# A minibinder on the loops of a DUF4262 protein

A tryptophan stands where a strand gives way to a long loop, in a site made largely of loops and bordered by a short stretch of helix. The site belongs to a DUF4262 domain-containing protein from Capnocytophaga sp. oral taxon 326, and the design facing it is a 91-residue minibinder with four helices. Every structure and every effect on binding described here is a computed prediction, not a measurement.

Target sequence: MANQYINKLTSDIEKYGFGVIMVPQTDYLPSFAYTVGLWKSYKHPELITLGMPIDILHTILNTVAFEGVKKGKSIEIGKNYRGVLEKHPVQFLTVDKRNIPDYFGQAINYYQTADFPALQLIWPDDKGGIPL

Starting binder: SERKERILERMRQQIRILLKAAIDFAFDKGNEKLLERFAEYLKSSLKRYIKVMKEAGYPEEEIKKLEKFVENLNLEEFKKLLKRFKKKLEQ

The predicted pose of the binder on its target:
């Protein structure tokens, strides 16, 4: 039938309207996590975020999905949003469609196309060096 | 190269974001187990950064300085780093 990951993702989408895929870091790439199902369930772009321990990325995406997307809130590009990090705002940027195949493999498998919108969750940054 | 410098800038941005998250999710809440996980992630991120520095031809002296920082990074040093970074953010 379906393997454990496919059953879990499909079950989460059916139950919650979305699931979260977590991709561990490698020697060359940071970890990332992304949603699958927000586009089908809510006509909302899929979400991606990266560069932290994967369970933290999962928590962040769940927070945005449950407290924002499922409550019918829309996202404005470049607007500061609070409530994801206690003390720091977040913003959302459009993911270039050319980059979707590099990251959203399970969403492509679910939709049978790469033709879906996605937003990257980021934190506004002051330019500078690493504070070491 | 100019491309390697853009990659390094993006990596610096991601590291700063990592530190902000470490403050919010772990440091300010006193969660030392999670804080140690963030510290280990910083080590990994810096190792990737060093790799790109080497490919970009950075002076060995600069590379060794950062390698030494990674080698000596423990929970106590990570807390000191977060205190400095937090103070800078509040300016």
């Amino acid at each position: 039938m379906a393997n454990q990951y496919i059953n879990k993702l499909t079950s989460d989408i059916e139950k919650y309207g979305f699931g979260v895929i977590m991709v561990p870091q490698t020697d060359y790439l940071p970890s990332f996590a992304y949603t699958v199902g927000l586009w089908k369930s809510y006509k909302h772009p899929e979400l991606i975020t990266l560069g932290m321990p994967i369970d933290i990325l999962h928590t962040i995406l769940n927070t945005v999905a449950f407290e924002g997307v499922k409550k019918g809130k829309s996202i404005e590009i470049g607007k500061n949003y609070r409530g994801v990090l206690e003390k720091h705002p977040v913003q959302f940027l459009t993911v270039d469609k050319r980059n979707i195949p590099d990251y959203f493999g399970q969403a492509i498998n679910y939709y049978q196309t790469a033709d879906f919108p996605a937003l990257q969750l980021i934190w506004p940054d002051d330019k500078g060096g690493i504070p070491l | 190269s100019e491309r390697k410098e853009r990659i390094l800038e993006r990596m610096r941005q991601q590291i700063r974001i990592l530190l902000k998250a470490a403050i919010d999710f772990a440091f300010d809440k006193g969660n030392e187990k999670l804080l140690e996980r963030f510290a280990e992630y910083l080590k990994s991120s810096l190792k990737r950064y060093i790799k790109v520095m080497k490919e970009a031809g950075y002076p060995e002296e600069e590379i060794k300085k950062l390698e030494k920082f990674v080698e000596n990074l423990n929970l106590e040093e990570f807390k000191k780093l977060l205190k400095r970074f937090k103070k800078k953010l509040e300016q």

Each mutant is made from the parent, meaning the best design so far, and compared with it. Changes always refer to binder residues.

## Helix 2 and the loop around target D27

The first mutant combines R12G, R48W and F69Y. R12 in helix 1 lies against target G129 and I130, and F69 in helix 3 meets target L132. R48 in helix 2 hydrogen-bonds to target Q25 and the T26 backbone while stretching along D27, Y28 and L29.

By the score, this mutant is far inferior. Y69 retains its contact, but G12 only grazes the target. W48 bonds to the backbone of target D27 and gives up Q25, T26 and L29. A rigid ring may follow this loop less well than arginine, though any of the changes could contribute.

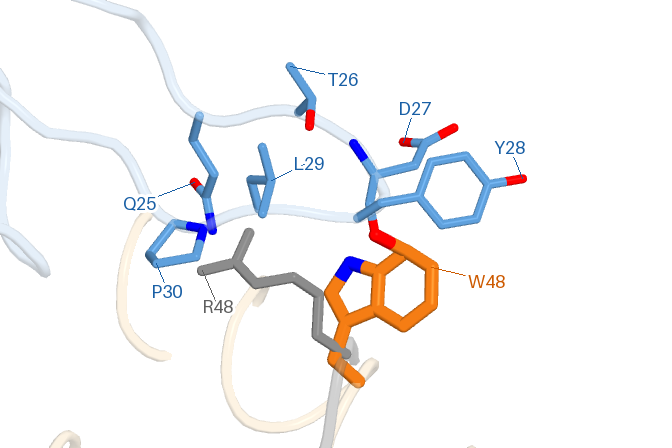
R48W beside target Q25 to P30, with the old side chain gray, the new one orange and target residues blue. Throughout, dashed lines are the polar contacts of just the one model drawn; only those that persist from model to model count as bonds in the text.

Next come D24N, R48I and Y49H. D24 in helix 1 touches target L85 and bonds to the backbone of E86 and K87. R48 follows its loop as before, and its neighbor Y49 rests on target I130.

The combination also proves far inferior. N24 loses the bond to target K87, I48 reaches only D27, and H49 hardly meets I130. The losses are spread too widely to blame on one change.

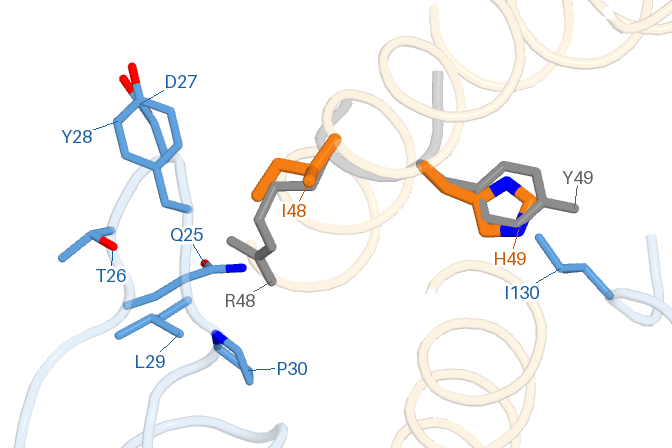
R48I and Y49H with target Q25 to P30 and I130.

## Helix 1 and the surface around target W123

Another mutant carries I17N, K20L and K88R. In helix 1, I17 touches target W123, while K20 lies against target H88 and bonds to the P124 backbone. The binder's K88, in helix 4, has no lasting contact.

This mutant is superior by the score and becomes the parent, with all three changes carried forward. N17 stays against target W123, L20 meets both H88 and W123, and binder R88 skims target G129 to P131. Leucine plausibly suits these aromatic rings better than a charged lysine does, but this comparison cannot assign the credit.

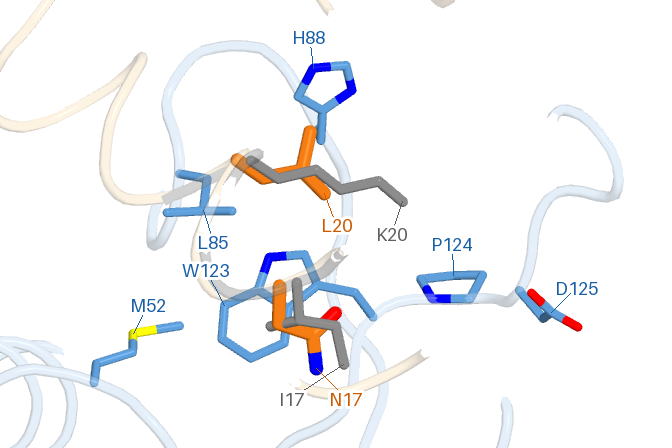
K20L and I17N near target L85, H88, W123, P124 and D125.

L18I, L20Y and Y41F are then tried together. L18 touches target M52, and L20 lies on target H88 and W123. Y41 in helix 2 contacts target Q25, S31 and G51 to P53, hydrogen-bonding to the S31 side chain and the backbone of S31 and M52.

The score places this mutant far below the parent. Y20 adds a contact with target D125, but I18 slips off M52. F41 keeps G51 to P53 yet, lacking a hydroxyl, loses its hydrogen bonds. That missing anchor is a likely cause, although it is not isolated here.

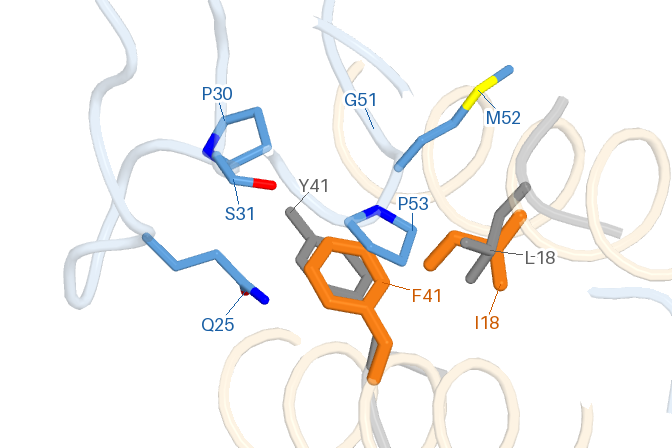
Y41F and L18I near target Q25, S31, G51, M52 and P53.

R88I alters the helix 4 arginine that skims target G129 to P131. The score is essentially unchanged, and the parent stays. I88 settles against target G128 and P131, so a nonpolar contact here seems worth no more than a loosely placed charge.

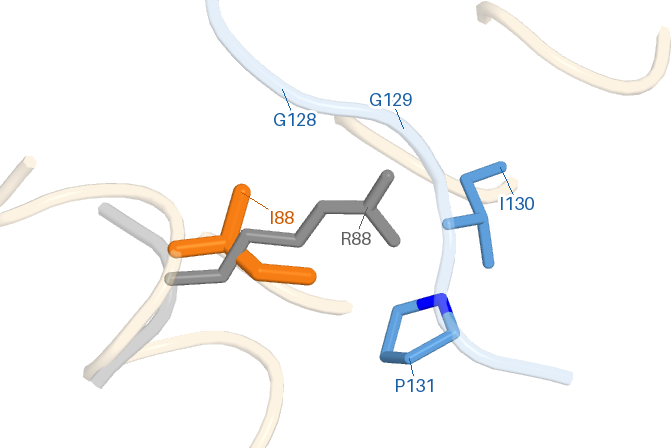
R88I beside target G128 to P131.

D24E lengthens an acid that touches target L85 and E86 and bonds to the E86 backbone, close to that residue's own negative charge. Mutant and parent come out about level. E24 bonds to the target backbone from E86 to H88 and to the H88 side chain. The extra bonds bring no advantage, perhaps because water competes for such polar groups.

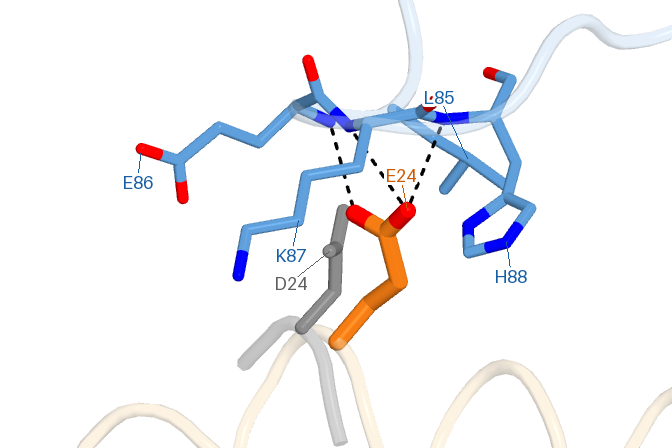
D24E beside target L85, E86, K87 and H88.

F25L shrinks a helix 1 side chain that covers target I56, I60 and L85. It makes no clear difference to the score. L25 loses I60 but keeps the other contacts, suggesting that this hydrophobic patch does not require an aromatic ring.

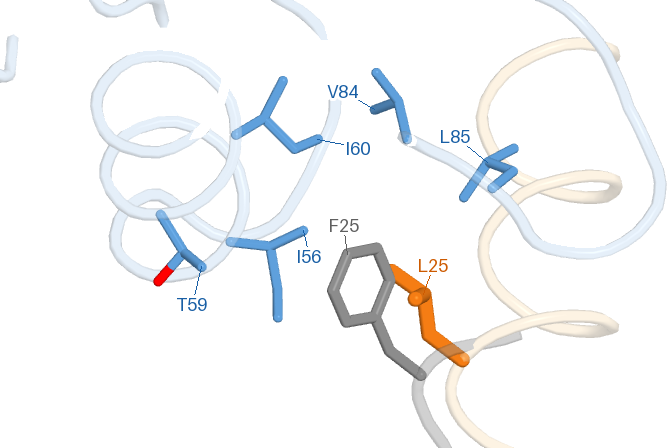
F25L among target I56, T59, I60, V84 and L85.

L20F, A21H and D28G all fall in helix 1. L20 lies on target H88 and W123, A21 touches target M52, and D28 forms a salt bridge with target K87.

The result is inferior by the score. F20 keeps only H88, H21 reaches M52 and W123, and G28 leaves the interface. Possible causes include a polar ring on a hydrophobic surface, the lost salt bridge and glycine's tendency to loosen a helix.

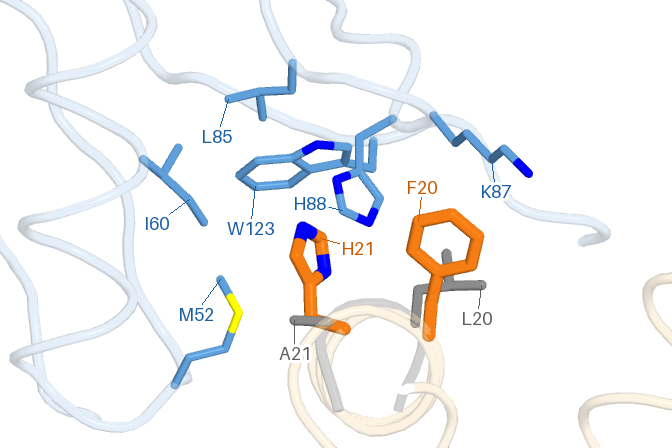
L20F and A21H near target M52, L85, H88 and W123.

## The flanking loops and the surface between them

R48F is made alone. In the parent, R48 bonds to target Q25 and the T26 backbone and runs along D27 to P30.

The score rates the mutant inferior. F48 touches only target D27 and Y28, without hydrogen bonds, and binder K51 loses its bond to the D27 backbone. The loop appears to favor arginine's long reach and hydrogen-bond donors, and its positive charge may also suit the acidic D27.

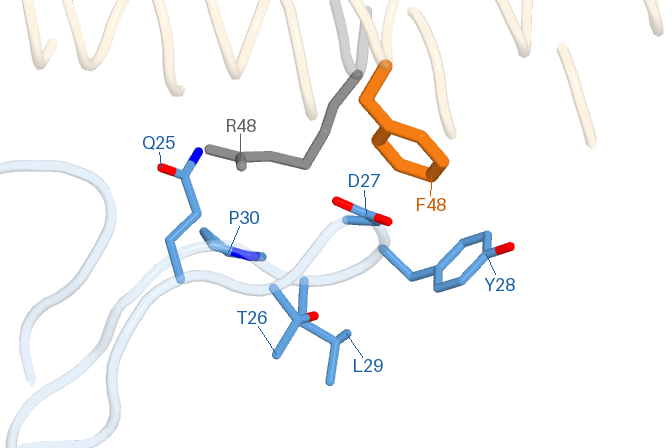
R48F beside target Q25 to P30.

The next mutant joins R16N, L34Q and K51D. R16 in helix 1 pairs with target D126 and touches I130. In helix 2, L34 meets target I56, and K51 bonds to the backbone of target D27.

It is about equal to the parent, which is retained. N16 bonds to the backbone of target G128, Q34 only brushes D55 and I56, and binder D51 makes no lasting contact. Binder N17 gains backbone bonds with target W123. Either the lost contacts matter little or the new ones offset them.

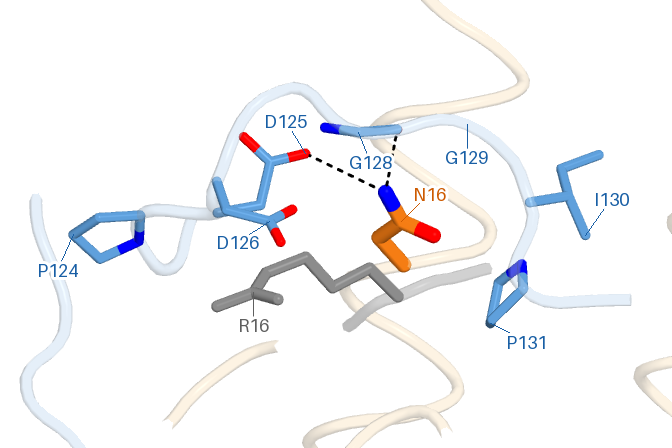
R16N beside target P124 to D126 and G128 to P131.

R88K restores the starting lysine in place of the arginine skimming target G129 to P131. The score hardly moves. The lysine again finds no stable partner, which suggests that the earlier gain came from I17N, K20L or both.

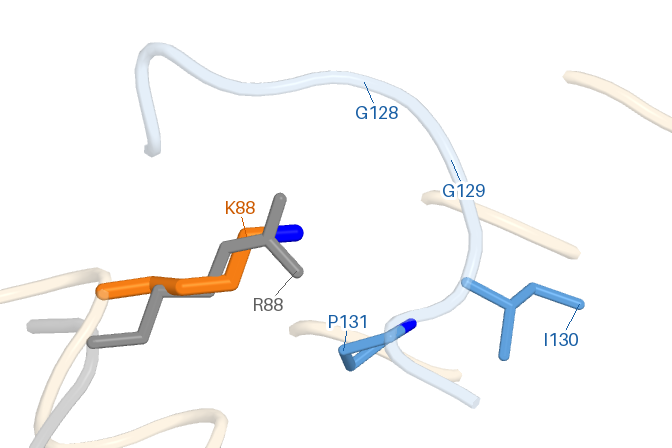
R88K beside target G128 to P131.

Y41L replaces the tyrosine that spans target Q25, S31 and G51 to P53 and bonds to S31 and M52. On its own, this change leaves the design far inferior. L41 retains only M52 and P53, with no hydrogen bonds, and binder L18 also loses target M52. Together with the mutant containing Y41F, this suggests that hydrophobic bulk cannot replace a ring tipped with a hydroxyl.

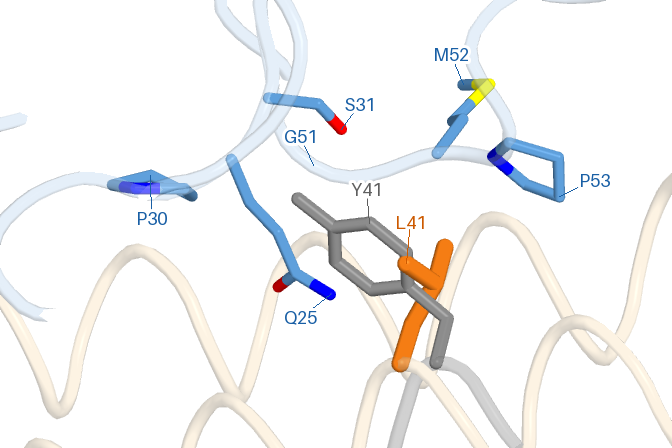
Y41L near target Q25, S31, G51, M52 and P53.

R12E, L19S and R48Q follow as a set. R12 touches target I130, L19 in helix 1 grazes the same residue, and R48 runs along target Q25 to P30.

By the score, the set is far inferior. E12 keeps I130, and S19 meets P131. Q48 bonds to the backbone of target T26 and D27 but loses Q25 and the broad contact along the loop. Hydrogen bonding alone may not replace arginine, though the charge reversal at 12 or the serine could also be costly.

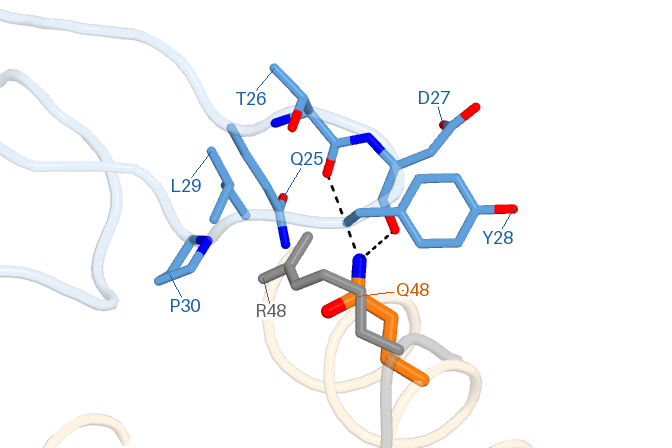
R48Q beside target Q25 to P30.

L19V shortens the leucine that grazes target I130. The mutant scores on a par with the parent. V19 meets target P131, while binder L20 loses target W123. Either aliphatic side chain seems acceptable at this position.

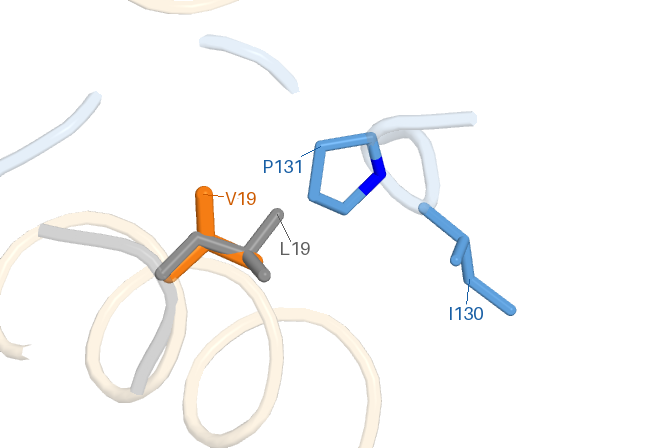
L19V beside target I130 and P131.

## The hydrophobic patches and their rim

K29R, L34Y and F38H are made together. K29 in helix 1 lightly touches target E86. In helix 2, L34 rests on target I56, and F38 covers P53 and I56.

The mutant is far inferior by the score, and its position on the target is too uncertain to read contacts from. Since L34Q was tolerated in another combination, the more polar histidine at 38 and the bulkier tyrosine at 34 are plausible suspects, but neither is tested alone.

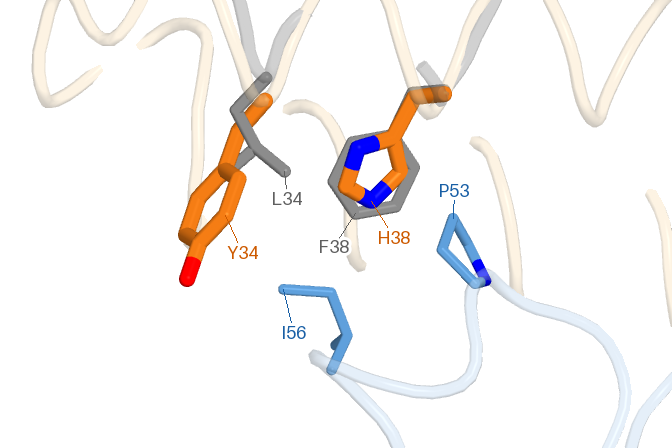
F38H and L34Y with target P53 and I56.

D28E extends the binder acid that pairs with target K87. The score shows no real change. E28 keeps the salt bridge, probably because the flexible lysine accommodates either length.

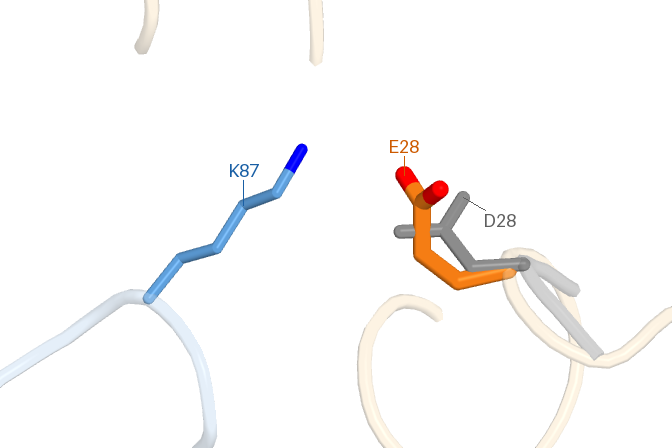
D28E beside target K87.

L46F enlarges a helix 2 residue that only just reaches target L132. This mutant, too, is roughly equivalent, so it is not carried forward. F46 makes fuller contact with L132, and the contacts do not explain why this brings no benefit.

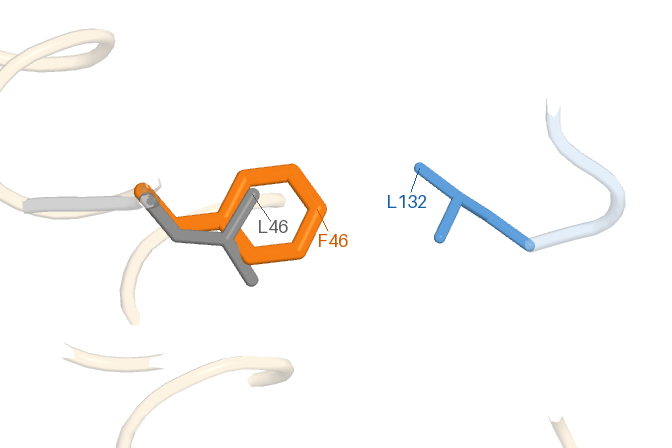
L46F beside target L132.

A21V adds bulk to the helix 1 alanine touching target M52. The score finds the mutant superior, and it becomes the parent. V21 reaches both M52 and L85, probably filling a small hydrophobic gap between them. Elsewhere, binder Q13 meets target I122, and N17 bonds to the W123 backbone.

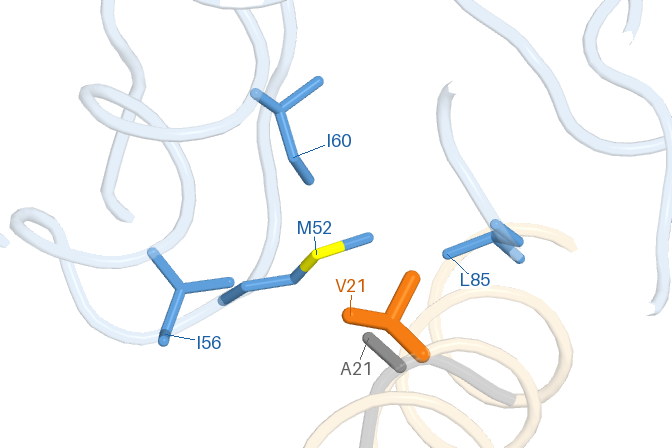
A21V among target M52, I56, I60 and L85.

## The whole interface

The best design carries I17N, K20L, A21V and K88R. It is far superior to the start by the score, and its interface is predicted with confidence.

Final binder: SERKERILERMRQQIRNLLLVAIDFAFDKGNEKLLERFAEYLKSSLKRYIKVMKEAGYPEEEIKKLEKFVENLNLEEFKKLLKRFKKRLEQ

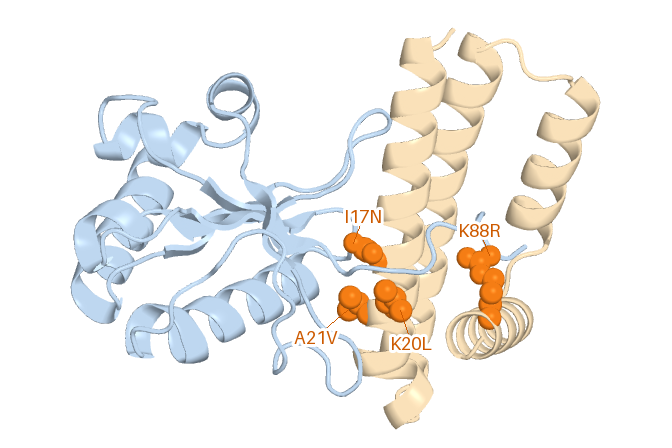
The final complex, with the target pale blue, the binder pale orange and the side chains that differ from the start as orange spheres.

The predictions favor two anchors on binder helix 2. Tyrosine at 41 lays its ring against target G51 to P53 and hydrogen-bonds to S31, and arginine at 48 follows the target loop from Q25 to P30. Every mutant replacing either is inferior, including one single change at each position.

On helix 1, they favor a compact nonpolar residue at 21, with valine spanning target M52 and L85. Asparagine at 17, bonding to target W123 and D125, and leucine at 20, against target H88, are favored as a pair. Hydrophobic cover of target P53 and I56 looks worth keeping: binder 25 accepts phenylalanine or leucine, and phenylalanine is the cautious choice at 38.

Binder positions 19, 24, 28, 46 and 88 tolerate the single changes tried, and added contacts there bring no predicted gain in binding. The predictions argue against stripping the anchors of their polar tips and, less firmly, against placing histidine on the hydrophobic surface around target M52 and I56.